# Editing an antibody Fv against a hemerythrin-like protein

The target was a hemerythrin-like domain-containing protein from Candidatus Falkowbacteria, possibly one domain of a longer chain. The site was mostly helical, mixing acidic and aromatic side chains, and also took in the N-terminal loop.

Target sequence: MPLLEWKDDYSVGVEEFDRQHKKMFGLINGLHDKMREKIMDKNDLEKLLAELSAYAEEHLKTEEKYFALYDYPQKEAHAKTHDTYREKIRDFMAAEQDHFASFEIMDFLEDWWLGHVITMDKAYEPFFKEKIKP

Starting Fv: VH: EVQLVESGGGLVQPGGSLRLSCAASGFTDDFGPMHWVRQAPGKGLEWVAGIYPQSGYTYYADSVKGRFTISADTSKNTAYLQMNSLRAEDTAVYYCARKNYDGTRARLYWGQGTLVTVSS VL: DIQMTQSPSSLSASVGDRVTITCRASQDDYMRYAWYQQKPGKAPKLLISWAFFLQSGVPSRFSGSGSGTDFTLTISSLQPEDFATYYCQQRDSSSWTFGQGTKVEIK

All structures and changes in binding described here were computed predictions, not laboratory observations. Numbering runs sequentially along each chain. Binder residues are marked heavy or light, and each step was made on the current lead, initially the starting Fv.

## The heavy-chain loops and light CDR3

Step 1, heavy F31L, was expected to reduce affinity sharply. Heavy Phe31 had rested against target Phe108, Asp111 and Trp112, and the leucine variant could not be placed reliably. Leucine is hydrophobic too, so this aromatic patch probably needed the size or flat face of a ring.

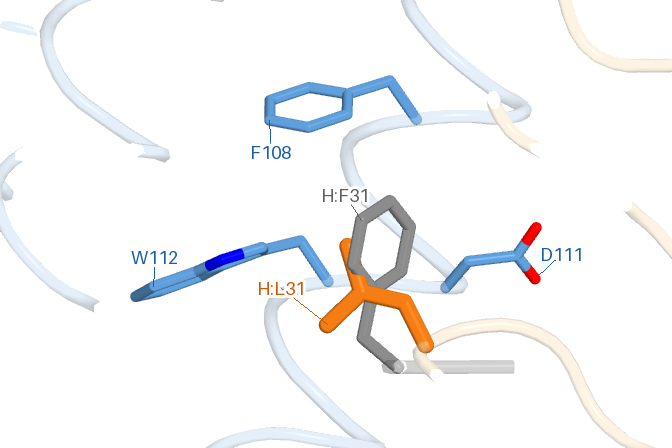
Heavy F31L overlaid on the earlier pose, with the old side chain gray, the new one orange, and target Phe108, Asp111 and Trp112 blue. Each close-up shows one of several predicted models, with close polar atoms joined by dashes; some don't hold up in repeat predictions, and the text doesn't count them.

In step 2, heavy Y57W was also expected to hurt badly. Heavy Tyr57 had hydrogen-bonded to target Asp9 while lying against Asp9, Tyr10 and Ile118. No dependable pose emerged with tryptophan, whose larger ring lacks the hydroxyl and may not have fitted.

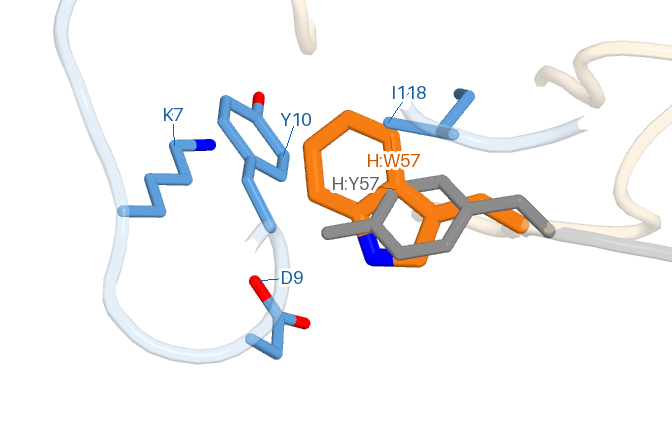
Heavy Y57W overlaid on the earlier pose, near target Asp9, Tyr10 and Ile118.

Step 3 combined heavy Y101K with light R91L, for a large expected loss of affinity. Heavy Tyr101 had lain along target Asp107, Phe108 and Asp111, hydrogen-bonding to Asp111 and the Asp107 backbone. Light Arg91 had formed a salt bridge with target Glu110. The variant's pose was uncertain, and losing either the ring or the salt bridge could have been responsible.

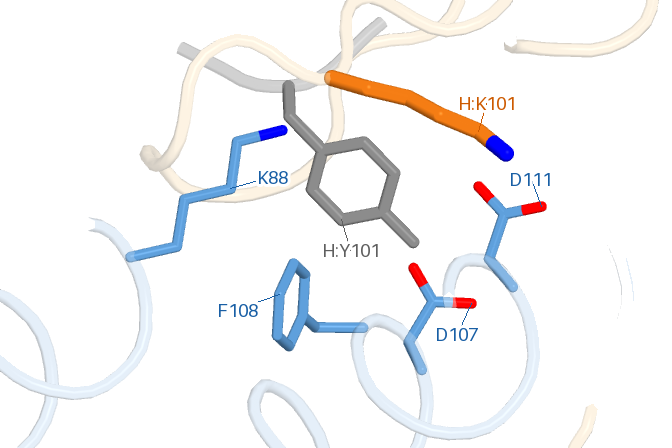
Heavy Y101K with target Lys88, Asp107, Phe108 and Asp111.

Heavy S55R and heavy T104P, paired in step 4, were expected to hurt severely. Heavy Ser55 had touched target Thr119 and hydrogen-bonded to the Ile118 backbone, while heavy Thr104 had met target Asp91 and Phe92. With no trustworthy pose, any cause was conjecture: arginine may have been repelled by target Lys122, or proline may have distorted heavy CDR3.

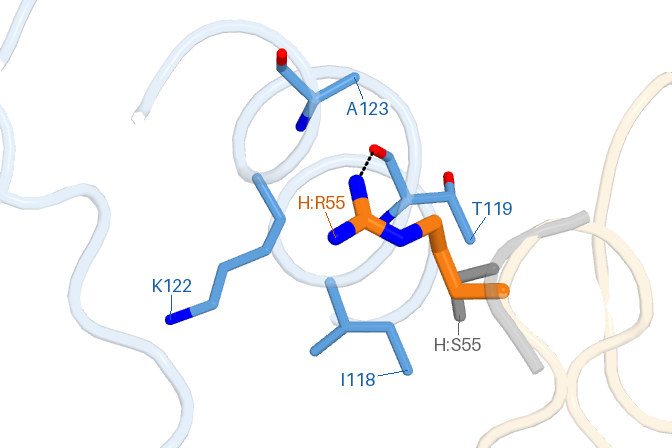
Heavy S55R with target Ile118, Thr119, Lys122 and Ala123.

## Around the target's charged side chains

Step 5 introduced light M31D and light S49R, which together were expected to enhance affinity. Light Met31 had leaned on target Arg36 and Phe103, whereas the aspartate formed a salt bridge with Arg36. Light Ser49, a framework residue, had made no lasting contact, but arginine reached both target Glu104 and Asp107 through salt bridges. Light Tyr30 also gained contact with target Pro2 and His32.

Both edits set a charge opposite a complementary one, which plausibly explained the gain, though their shares could not be separated. This variant became the current lead.

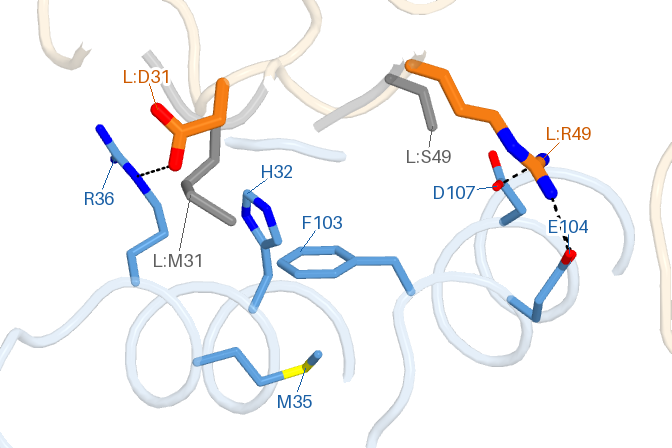
Light M31D and S49R with target Arg36, Phe103, Glu104 and Asp107.

Heavy P33A with heavy K99R, in step 6, was expected to reduce affinity. Neither proline nor alanine at heavy 33 engaged the target consistently. Heavy Lys99 had bridged target Asp107 and Asp111, but arginine kept only Asp111. Its broader tip may have fitted poorly between the acids, although removing the proline could also have loosened heavy CDR1.

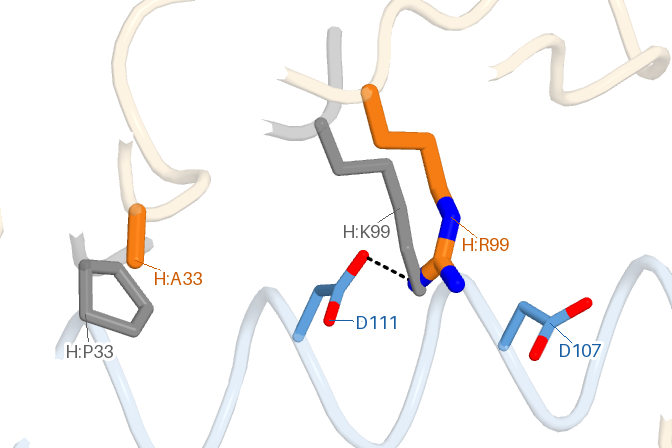
Heavy K99R and P33A with target Asp107 and Asp111.

Step 7, heavy A106S, was expected to leave affinity about the same. Serine kept the backbone hydrogen bond that alanine had made to target Glu104 and added one from its side chain, while heavy Lys99 lost some packing against target Asp111. The new bond perhaps only repaid the cost of displacing water. Alanine stayed.

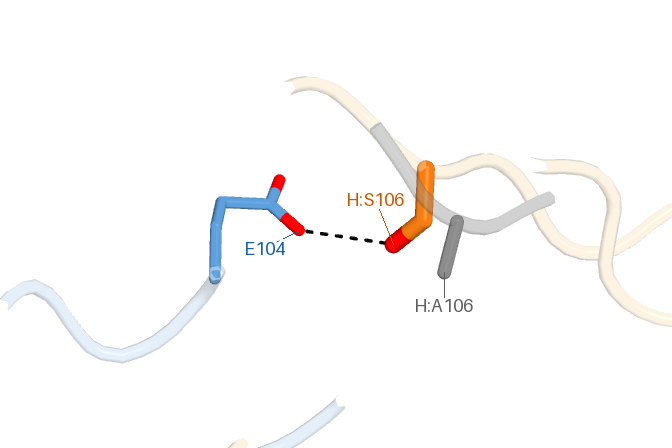
Heavy A106S beside target Glu104.

In step 8, heavy K99R together with light D31E was expected to hurt. The longer acid at light 31 preserved the salt bridge to target Arg36, while heavy Arg99 again held target Asp111 and let go of Asp107. The repeated loss suggested that lysine suited heavy 99 better, though arginine was never tried alone.

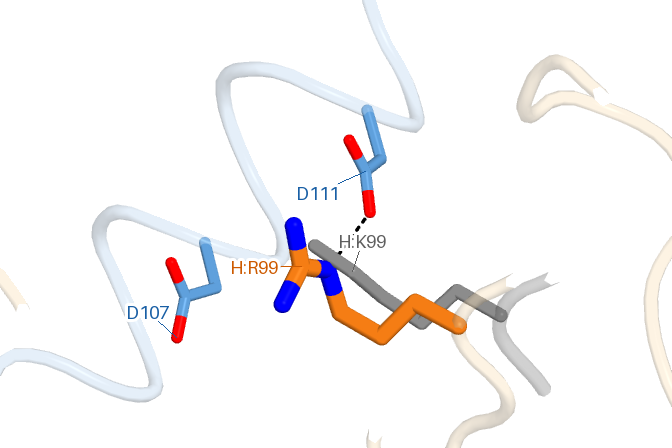
Heavy K99R with target Asp107 and Asp111.

Little change in affinity was expected from light R49K in step 9. Lysine retained both salt bridges, to target Glu104 and Asp107, giving up only the packing against Asp107. Positive charge seemed to matter more than shape here. The current lead kept arginine.

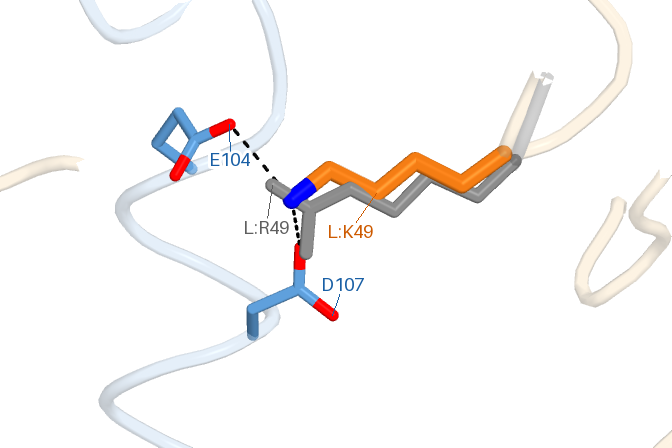
Light R49K with target Glu104 and Asp107.

## The two CDR1 loops

Step 10 made heavy F31D and light Y30G, and the pair was expected to reduce affinity. Heavy Asp31 left the patch around target Phe108 and Trp112 and only grazed Thr81. Light Tyr30 had covered target Met1, Pro2, Leu3, His32 and Arg36 and hydrogen-bonded to Asp33, but glycine kept just a backbone hydrogen bond to His32.

Heavy Ser55 and Tyr57 also lost their hydrogen bonds, and heavy Lys99 its bridge to target Asp107. Removing either ring may have unsettled the wider interface.

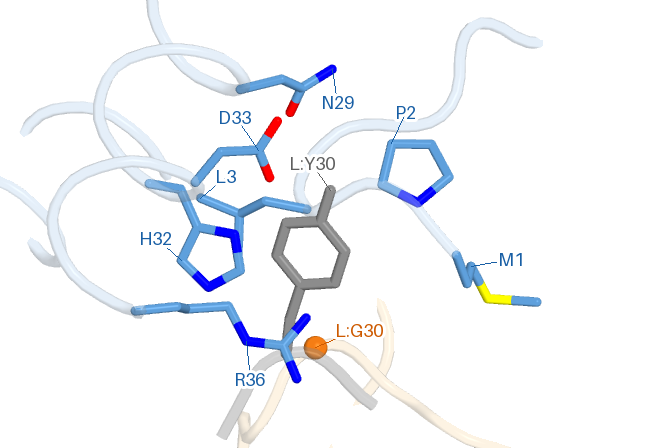
Light Y30G with target Met1, Pro2, Leu3, His32, Asp33 and Arg36.

Light Y30F alone, in step 11, was expected neither to help nor to hurt appreciably. Phenylalanine still covered target Met1, Pro2, His32 and Arg36, but lost the Leu3 contact and the hydrogen bonds to His32 and Asp33. Those bonds therefore looked dispensable when a ring remained. Tyrosine was retained.

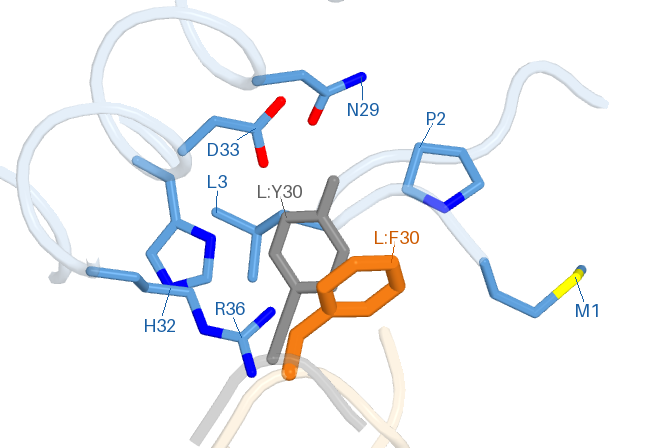
Light Y30F with target Met1, Pro2, Leu3, His32, Asp33 and Arg36.

## Heavy CDR2 and CDR3

Step 12, heavy Y52S, was expected to hurt. Tyrosine had lain across target Gly115, Ile118 and Thr119, whereas serine scarcely reached Thr119. Heavy Tyr57 picked up contact with Thr119, but it and heavy Ser55 lost their hydrogen bonds to the target. A glycine leaves a shallow hollow on a helix, which a ring could probably cover and serine could not.

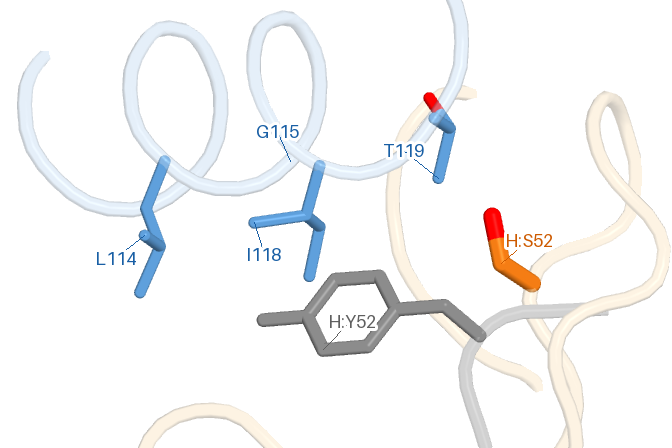
Heavy Y52S with target Leu114, Gly115, Ile118 and Thr119.

For heavy S55Y plus heavy T104M, in step 13, the expected affinity was roughly unchanged. Heavy Tyr55 traded the hydrogen bond to the target Ile118 backbone for packing on Thr119, Met120 and Ala123. Heavy Met104 left target Asp91, kept Phe92 and reached Lys88, Ile89, Ile105 and Phe108.

Meanwhile, heavy Ala106 and light Arg49 lost their bonds to target Glu104, and heavy Tyr101 its bond to the Phe108 backbone. These losses may have offset the extra packing, and neither edit was kept. Both positions appeared to tolerate bulk, so size alone was unlikely to explain step 4.

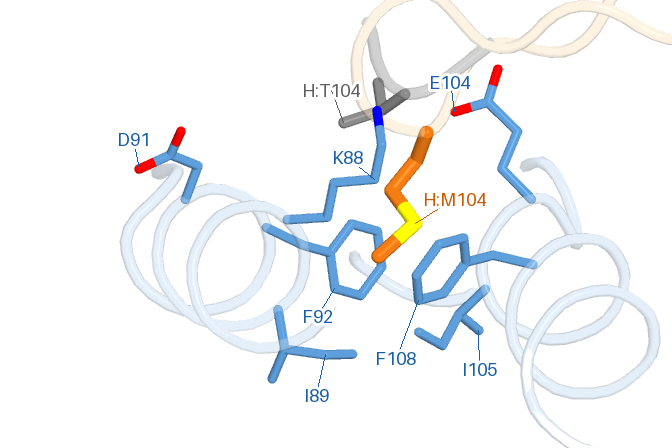
Heavy T104M with target Lys88, Ile89, Asp91, Phe92, Ile105 and Phe108.

Heavy Q54E and heavy A106G, combined in step 14, were expected to reduce affinity greatly. Heavy Gln54 had rested on target Thr119, and the heavy Ala106 backbone had bonded to target Glu104. The variant found no convincing pose. An added negative charge facing a largely acidic site could have been responsible, as could greater flexibility in heavy CDR3.

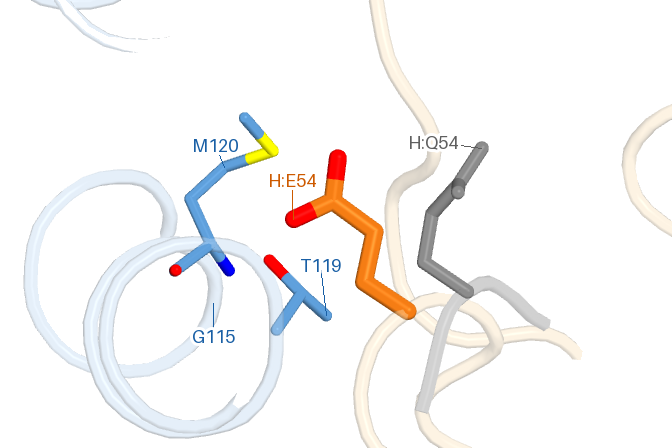
Heavy Q54E overlaid on the earlier pose, near target Gly115, Thr119 and Met120.

In step 15, heavy Y57R was expected to hurt a great deal. The tyrosine had hydrogen-bonded to target Asp9 and packed against it and Ile118. Arginine might in principle have paired with Asp9, yet the complex could not be modelled reliably. Together with the tryptophan result, this suggested a need for tyrosine's particular shape and hydroxyl.

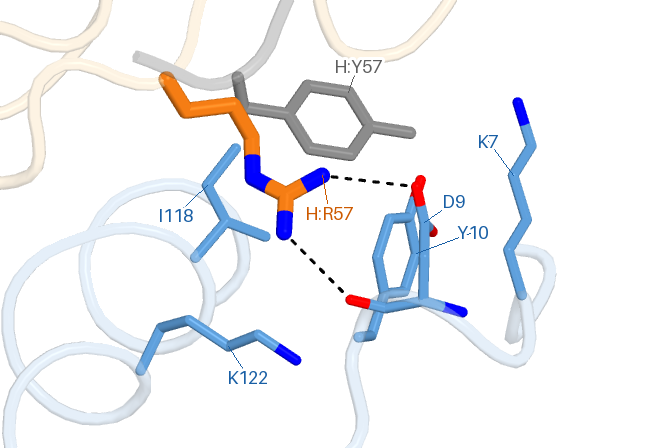
Heavy Y57R with target Lys7, Asp9, Tyr10, Ile118 and Lys122.

Step 16, heavy Q54G, was expected to enhance affinity. Glycine all but gave up glutamine's contact with target Thr119. Heavy Tyr52 shifted from target Thr119 to Leu114, heavy Tyr57 moved its hydrogen bond to the target Asp9 backbone, and heavy Ser55 lost its bond to the Ile118 backbone. These contacts did not clearly explain the gain, though glycine may have let the loop turn with less strain. The edit was carried forward.

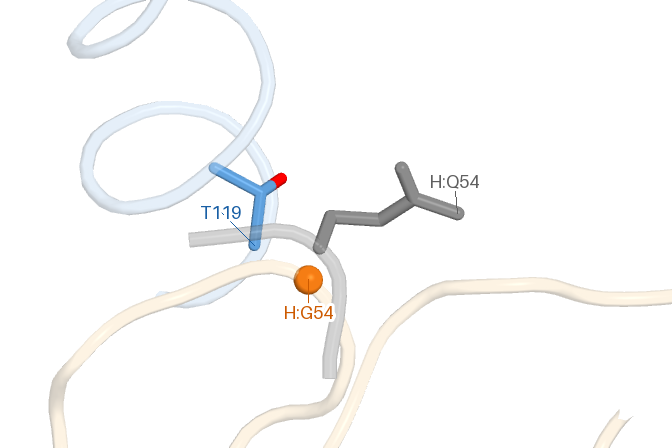
Heavy Q54G beside target Thr119.

## The interface as a whole

The best design carried light M31D, light S49R and heavy Q54G. Its interface was modelled with confidence, and it was expected to bind far better than the starting Fv.

Final Fv: VH: EVQLVESGGGLVQPGGSLRLSCAASGFTDDFGPMHWVRQAPGKGLEWVAGIYPGSGYTYYADSVKGRFTISADTSKNTAYLQMNSLRAEDTAVYYCARKNYDGTRARLYWGQGTLVTVSS VL: DIQMTQSPSSLSASVGDRVTITCRASQDDYDRYAWYQQKPGKAPKLLIRWAFFLQSGVPSRFSGSGSGTDFTLTISSLQPEDFATYYCQQRDSSSWTFGQGTKVEIK

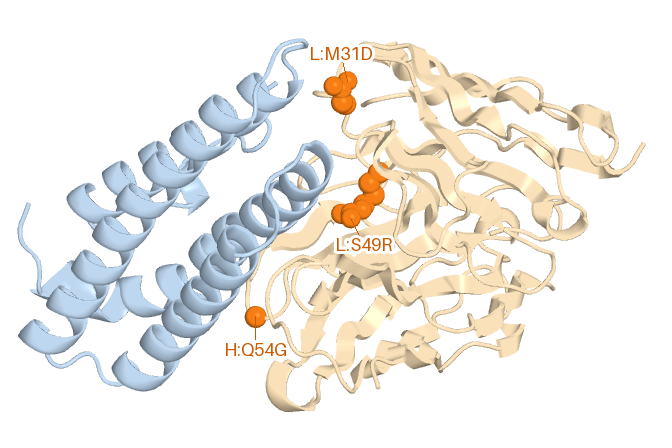
The final complex, with the target pale blue, the binder pale orange and the side chains that differ from the start as orange spheres.

The predictions favored positive side chains facing the target's acidic run of Glu104, Asp107, Glu110 and Asp111: lysine at heavy 99 and either arginine or lysine at light 49. Light Arg32 and Arg91 joined this network in the final model. Opposite target Arg36, the preferred design placed aspartate at light 31.

Around those charges, the predictions favored rings: heavy Phe31 on target Phe108 and Trp112, heavy Tyr52 over Gly115, heavy Tyr57 between Asp9 and Ile118, and tyrosine or phenylalanine at light 30 against the target's N-terminus. Heavy Tyr101 and light Trp50, Phe52 and Phe53 also carried the interface, though none was varied alone. Heavy 54 did best as glycine.

The predictions argued against shrinking the rings at heavy 31 and 52, replacing heavy Tyr57 and, less certainly, putting arginine at heavy 99. Extra hydrogen bonds or packing brought no expected benefit at heavy 55, 104 and 106, where they came with the loss of contacts elsewhere.